Mutating a minibinder against a Micromonospora immunity protein

The binder covers a largely hydrophobic surface on its target, a contact-dependent growth inhibition system immunity protein from Micromonospora. Leucine-rich helices form much of this surface, and neighbouring loops add prolines, tyrosines and acidic side chains.

Target sequence: MATIEQLERSVWPDPGSDASFLVTRCAHLRRKPLAEFTVEDLRMMLGQEIGVPALLPLAVQVLLRDPLVEGDYYPGDLLSNVLRLPD

Starting binder, 67 residues: MARRRRDEGLSEEEYAELPVVPNAEEYAEQIRRKLSGMLSREEIERMIREIEARAERVRRILRRRAQ

Backbone model:
Amino acid sequence: MATIEQLERSVWPDPGSDASFLVTRCAHLRRKPLAEFTVEDLRMMLGQEIGVPALLPLAVQVLLRDPLVEGDYYPGDLLSNVLRLPD
Amino acid sequence: MARRRRDEGLSEEEYAELPVVPNAEEYAEQIRRKLSGMLSREEIERMIREIEARAERVRRILRRRAQ
Repeated sequence: MATIEQLERSVWPDPGSDASFLVTRCAHLRRKPLAEFTVEDLRMMLGQEIGVPALLPLAVQVLLRDPLVEGDYYPGDLLSNVLRLPD
Repeated sequence: MARRRRDEGLSEEEYAELPVVPNAEEYAEQIRRKLSGMLSREEIERMIREIEARAERVRRILRRRAQ
């Protein structure tokens, strides 16, 4: 299955040892097979505007099944991040 | 912000349904605007109806707890 790294044809350098959890997790998720993405993975990455062309269609399919699906924070947290994306 | 867990007196089902989405009308407007190029009108309106129905269910829960 494709990863964001493969689809963008761009390899990020590994985060430094002082990188935050968020920075480290997002870097890891760029190498994660898209088929394995959880709701929280989608919420986090779309909240950081990383991988949007690949992830937005996936998130929309999840939202069709349950628009108020909850990642780690609250019901609708994925939807909120999708709606906040720039046009 | 992390949501509060079951120790607040809510069932798992009630807790899972508490909306943090503030205004269903505002979300409906944003959904129509942002998703119209990706979803059919029927899909968008169904999604909006599901959000509205959940918001109404939460309002009923909150009214019962205030009594």

At the start, binder helix 2 lies against target Leu79 and Leu83. The binder's next loop covers target Leu56, Pro57, Val60 and Leu64, and its helix 3 runs along target Leu63, Leu64, Pro67 and Leu68.

All structures and outcomes here are computed rather than measured, with each effect judged by comparing how predicted interfaces score. Every trial mutates the working design, meaning the best binder so far, and is compared with it.

Trial 1. Q: What does Q30Y/K34R/L39M do in helix 2 and the following loop?
A: It ranks far worse, and the binder cannot be placed with confidence. Originally, binder Gln30 and Lys34 rest on target Leu83, with the lysine also bonding to target backbone and Asp87, while binder Leu39 covers target Val60 and Leu64. Any of the mutations could be responsible.

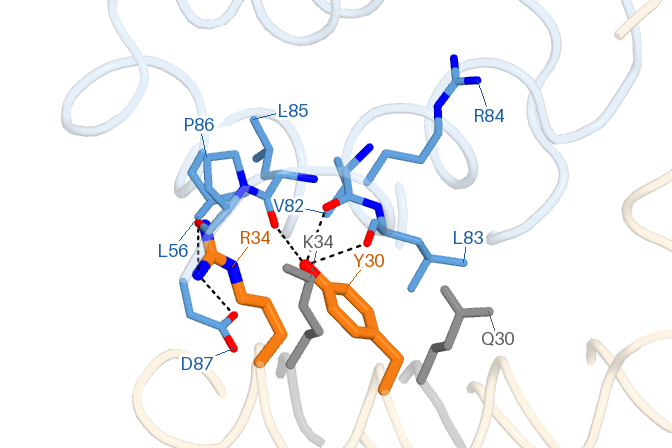
K34R/Q30Y near target Leu83, Leu85 and Asp87, with old side chains gray, new ones orange and target residues blue. The close-ups each come from a single predicted structure, whose polar contacts are dashed; only those that persist from model to model count as bonds in the text.

Trial 2. Q: How does Y27M/M47Q, spanning helices 2 and 3, fare?
A: It is predicted to be strongly deleterious, leaving no reliable pose. Binder Tyr27 normally lies on target Leu79 and Leu83 and hydrogen-bonds to target Ser80; binder Met47 nestles among target Leu63, Leu64 and Pro67. Removing the ring or introducing a polar amide could spoil this packing.

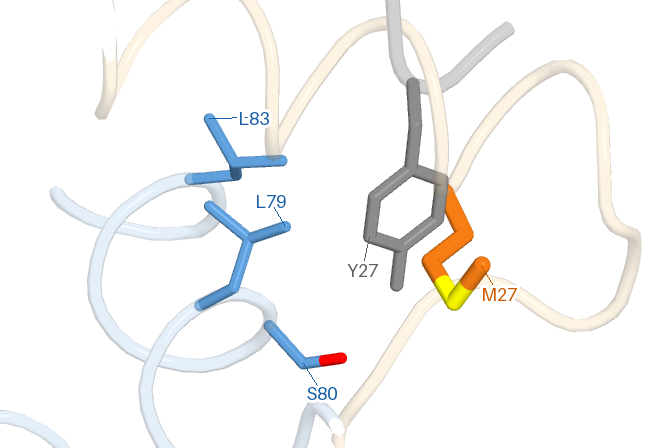
Y27M laid onto the earlier pose, beside target Leu79, Ser80 and Leu83.

Trial 3. Q: What follows from V20I/M38I, in helix 2 and the loop?
A: The pair is predicted to be neutral and is not kept. Binder position 20 trades a glancing touch on target Pro75 for packing against target Leu68. Binder Ile38, shorter than methionine, keeps target Val60 but loses Leu56 and Pro57. Gain and loss may cancel.

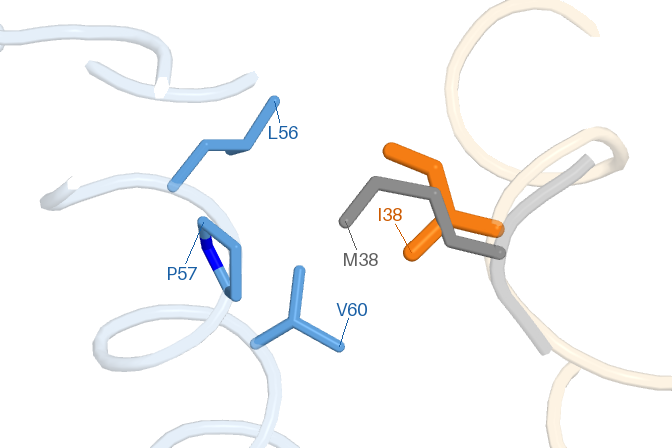
M38I beside target Leu56, Pro57 and Val60.

Trial 4. Q: Where does Q30E/M38I/E50T rank?
A: About level with the working design, which stays. Binder Glu30 still meets target Leu83, and binder Thr50 in helix 3 still meets target Pro67, suggesting some tolerance at both positions. Binder Ile38 again reaches only target Val60.

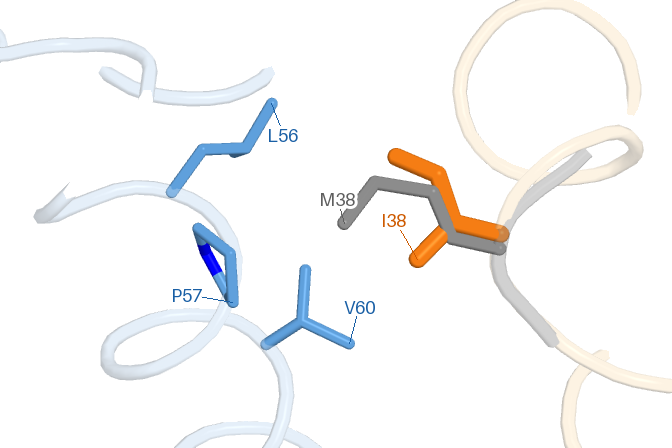
M38I with target Leu56, Pro57 and Val60.

Trial 5. Q: What is the effect of K34I/M38S/L39M?
A: The variant is far inferior by the score, and its placement is uncertain. Isoleucine cannot reproduce binder Lys34's hydrogen bonds to the backbone of target Leu83 and Leu85, or its salt bridge. Serine offers little to the hydrophobic patch under binder Met38. Either loss may matter, as may changing binder Leu39.

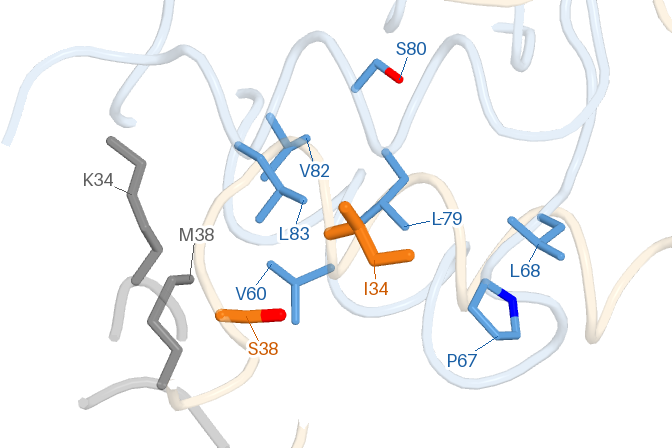
K34I/M38S laid onto the earlier pose, with target Val60, Val82 and Leu83.

Trial 6. Q: How does A2V/L39G/R54Y compare?
A: It ranks far worse, without a dependable pose. Binder Ala2 has no stable contact to lose, whereas binder Arg54 in helix 3 rests on target Leu68. Glycine removes the side chain covering target Val60 and Leu64. This and the earlier replacements of binder Leu39 suggest that it matters, though none isolates it.

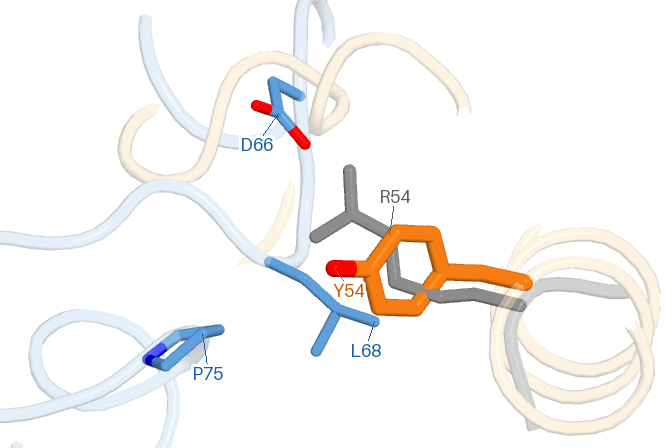
R54Y laid onto the earlier pose, near target Asp66, Leu68 and Pro75.

Trial 7. Q: What happens with I31V/R33Q in helix 2?
A: The ranking is essentially unchanged, so the starting design remains. The smaller binder Val31 keeps target Leu83 but releases target Leu79, which binder Ile51 picks up. Binder Gln33 loses arginine's salt bridge to target Asp87, so that bridge appears dispensable.

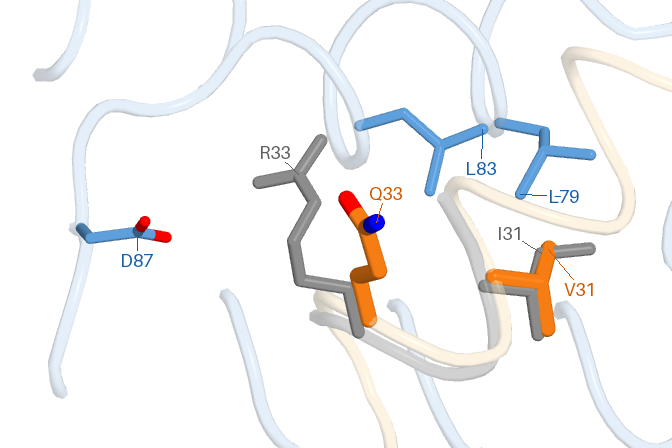
I31V/R33Q beside target Leu79, Leu83 and Asp87.

Trial 8. Q: What does P19H/V58T do in helices 2 and 3?
A: It is predicted to be beneficial and becomes the working design. Binder His19 sets its ring against target Tyr74, where proline had no lasting contact; binder position 58 stays unengaged. Binder Tyr15 gains target Pro75, and binder Arg5 forms a backbone-to-backbone hydrogen bond with target Asp72, although the bond to target Ser80 disappears. Broader coverage of the target loop may explain the gain.

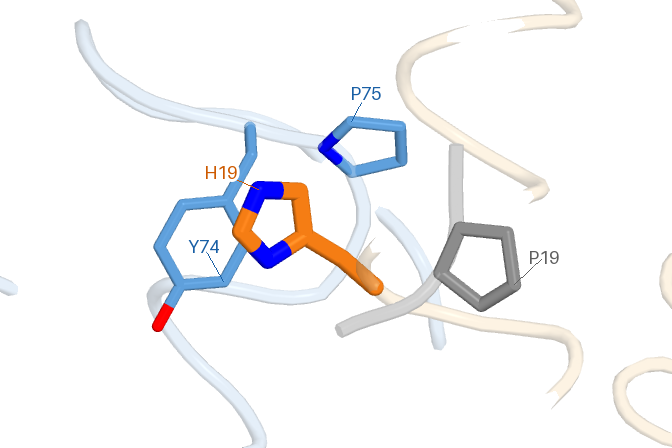
P19H near target Tyr74 and Pro75, with the old binder laid onto the new pose.

Trial 9. Q: How does M38I/E50T fare on this background?
A: It ranks worse, although both mutations were part of a neutral set in trial 4. Binder Ile38 loses target Pro57, while binder Thr50 keeps target Pro67. The bond to target Ser80 returns, but binder Arg5 and Arg46 lose theirs to the backbone of target Asp72 and Leu64, perhaps the greater cost.

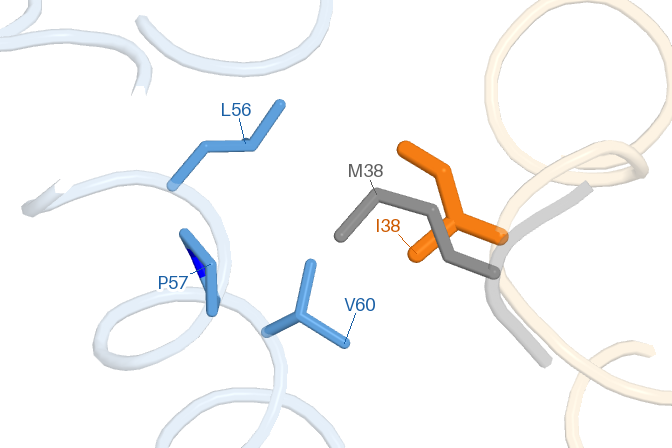
M38I near target Leu56, Pro57 and Val60.

Trial 10. Q: What comes of E12D/H19P/E50R?
A: The set is predicted to be strongly deleterious, and the pose shifts. Binder position 12 remains unengaged, binder Pro19 still meets target Tyr74, and binder Arg50 adds a hydrogen bond to target Arg65's backbone. However, binder Arg5, Tyr15 and Val20 let go of target Asp72, Pro75 and Leu68, respectively, which plausibly outweighs the additions.

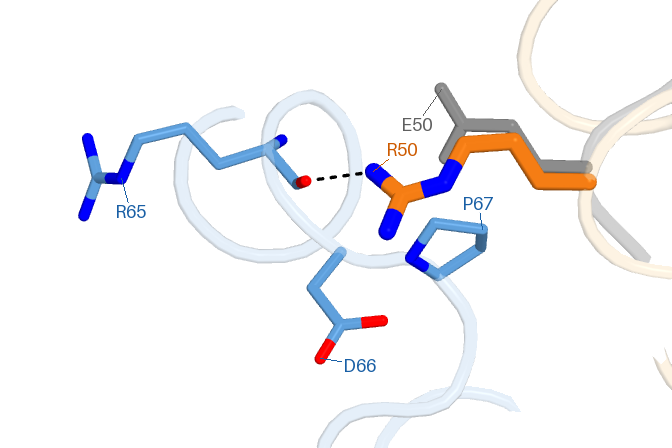
E50R beside target Arg65, Asp66 and Pro67.

Trial 11. Q: Where does R5P/A16R/E17Q, in helices 1 and 2, rank?
A: It is inferior by the score. Binder Arg16 gains a salt bridge to target Glu70 and leans on target Pro75, which binder Gln17 grazes. Binder Pro5, lacking a backbone NH and liable to distort a helix, loses the bond to target Asp72. Binder Tyr15 and Arg46 also lose contacts, and the new bridge apparently cannot compensate.

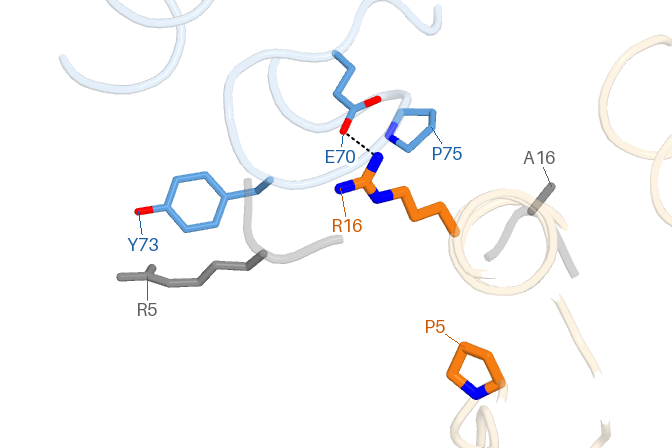
R5P/A16R near target Glu70, Tyr73 and Pro75, with the old binder laid onto the new pose.

Trial 12. Q: What is the effect of R4K/R6M/E50Q in helices 1 and 3?
A: It is predicted to be deleterious. Uncharged binder Met6 forfeits arginine's salt bridge to target Glu70, and binder positions 4 and 5 disengage from target Asp72. Binder Gln50 preserves packing with target Pro67, so helix 1's release from the acidic loop seems the likelier cause.

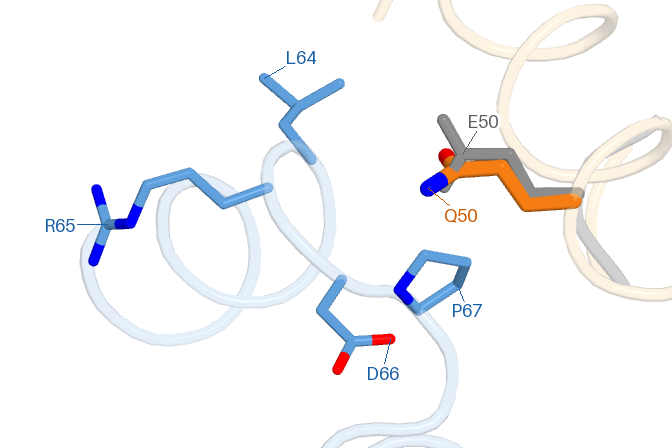
E50Q with target Leu64, Arg65, Asp66 and Pro67.

Trial 13. Q: How does Y27M/E43W compare?
A: It ranks far worse. Binder Met27 still covers target Leu79 and Leu83, and binder Trp43 in helix 3 meets target Leu64 as glutamate did, so local contacts explain little. Farther away, binder Arg5 and His19 lose target Asp72 and Tyr74, hinting at a poorer fit along that loop.

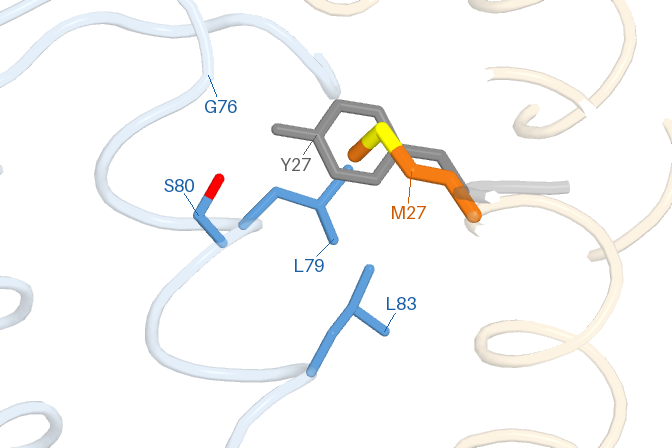
Y27M beside target Gly76, Leu79, Ser80 and Leu83.

Trial 14. Q: What happens when E50I/R54L makes helix 3 more hydrophobic?
A: The result is far inferior by the score. Binder Ile50 touches target Pro67 and now Leu68, and binder Leu54 retains target Leu68. Despite some gains elsewhere, binder Val20 loses target Leu68, binder Ile51 loses target Pro67, and the bond to target Asp72 goes. The new side chains may displace existing packing.

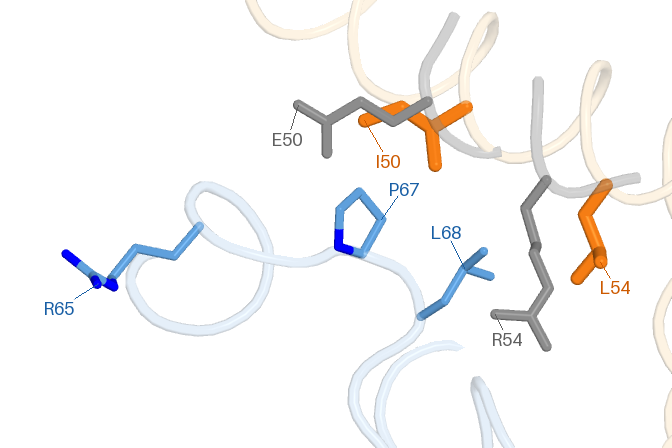
E50I/R54L near target Arg65, Pro67 and Leu68.

Trial 15. Q: What follows from H19F/K34R/E50R?
A: This variant ranks worse. Binder Phe19 keeps target Tyr74, binder Arg34 reproduces lysine's contacts, and binder Arg50 again bonds to target Arg65's backbone. The cost may be indirect, as binder Arg5 and Tyr15 part from target Asp72 and Pro75.

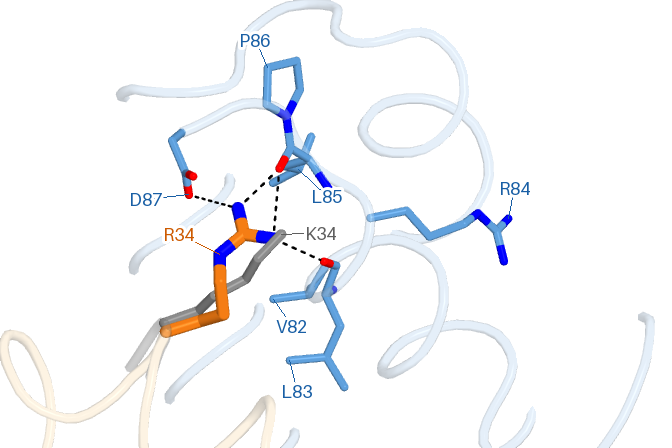
K34R beside target Leu83, Leu85 and Asp87.

Trial 16. Q: How does R5N/Y27F/R46E fare?
A: The combination is predicted to be deleterious. Binder Phe27 extends its packing to target Leu68 and Ser80, but binder Asn5 and Glu46 lose the hydrogen bonds to target Asp72 and Leu64. Binder Tyr15 leaves target Pro75, and binder Glu50 approaches the like charge of target Asp66. These changes could mask any benefit from phenylalanine.

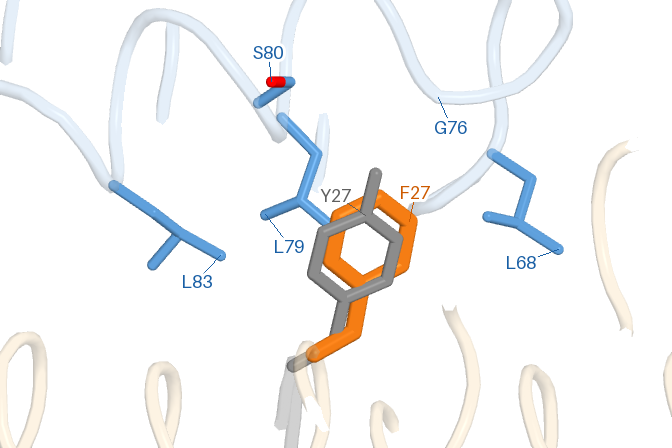
Y27F among target Leu68, Leu79, Ser80 and Leu83.

Trial 17. Q: What comes of Y27W/I31T/E50T?
A: It is superior by the score, and all three mutations enter the working design. Binder Trp27 keeps target Leu79 and Leu83 while spreading its larger ring over target Leu68, Tyr74, Gly76 and Ser80. Binder Thr31 only brushes the leucines that isoleucine covered, binder Ile51 gains target Leu79, and binder Thr50 retains target Pro67. The bond to target Asp72 is lost, so it is not essential. Tryptophan's reach is a plausible explanation, but its contribution is not isolated.

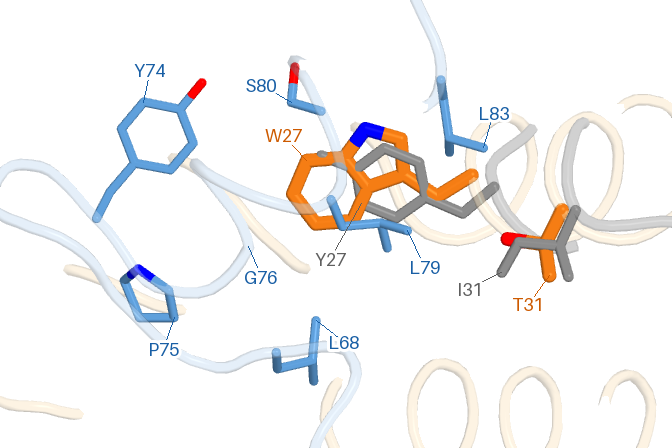
Y27W/I31T among target Leu68, Tyr74, Gly76, Leu79, Ser80 and Leu83.

Trial 18. Q: What does A16R/V20I/N23R do along helix 2?
A: It ranks worse. Binder Arg16 pairs with target Glu70, but binder Arg6 loses that same partner. Binder Ile20 merely grazes target Pro75, whereas valine sat against both target Leu68 and Pro75. Binder Arg23's light touch on target Ser80 and binder His19's new contacts with target Pro75 seem insufficient compensation.

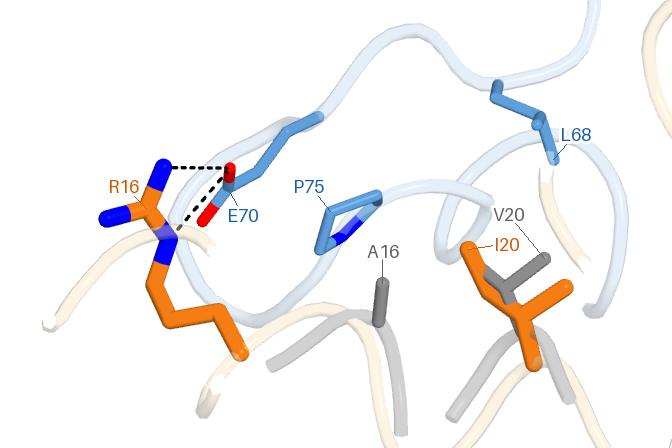
V20I/A16R near target Leu68, Glu70 and Pro75.

Trial 19. Q: Where does W27D/M38I/R46A rank?
A: Far below the working design. Binder Asp27 retains only target Leu79 and Leu83, placing a charge against hydrophobic side chains, which is probably costly. Binder Ala46 cannot reach target Leu64's backbone, while binder Ile38 keeps methionine's partners. Binder Arg6 also loses its salt bridge, and binder Val20 its packing.

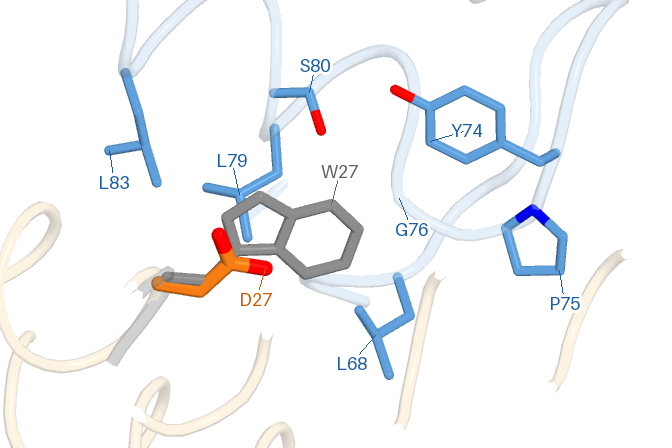
W27D among target Leu68, Tyr74, Leu79 and Leu83.

The best design overall comes from trial 17 and carries P19H/Y27W/I31T/E50T/V58T. It ranks far better than the start, and its interface is predicted with confidence.

Final binder: MARRRRDEGLSEEEYAELHVVPNAEEWAEQTRRKLSGMLSREEIERMIRTIEARAERTRRILRRRAQ

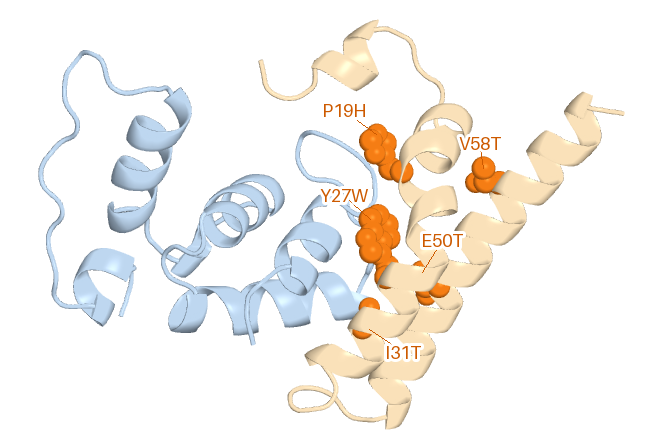
The whole final complex, with the target pale blue, the binder pale orange and side chains that differ from the start as orange spheres.

The predictions favor a binder that covers both the target's leucine-rich helices and the adjoining loop. At the centre, they favor a large aromatic at binder position 27, with tryptophan accompanied by threonine at 31 and 50. Binder Tyr15, His19 and Val20 supply rings and a compact hydrophobic group for target Pro75, Tyr74 and Leu68. Nonpolar binder Met38, Leu39, Met47 and Ile51 cover the stretch from target Leu56 to Leu68. Around this core, long basic side chains appear suitable: binder Lys34 and Arg46 donate hydrogen bonds to the target backbone, and binder Arg3 and Arg6 pair with target Glu70.

The predictions disfavor variants that replace binder Leu39, put methionine or aspartate at binder position 27, remove the arginine at binder position 6 or 46, or make binder positions 50 and 54 hydrophobic together. An added salt bridge or hydrogen bond often fails to help when existing packing is lost. Because every trial combines mutations, these preferences for individual positions remain inferences.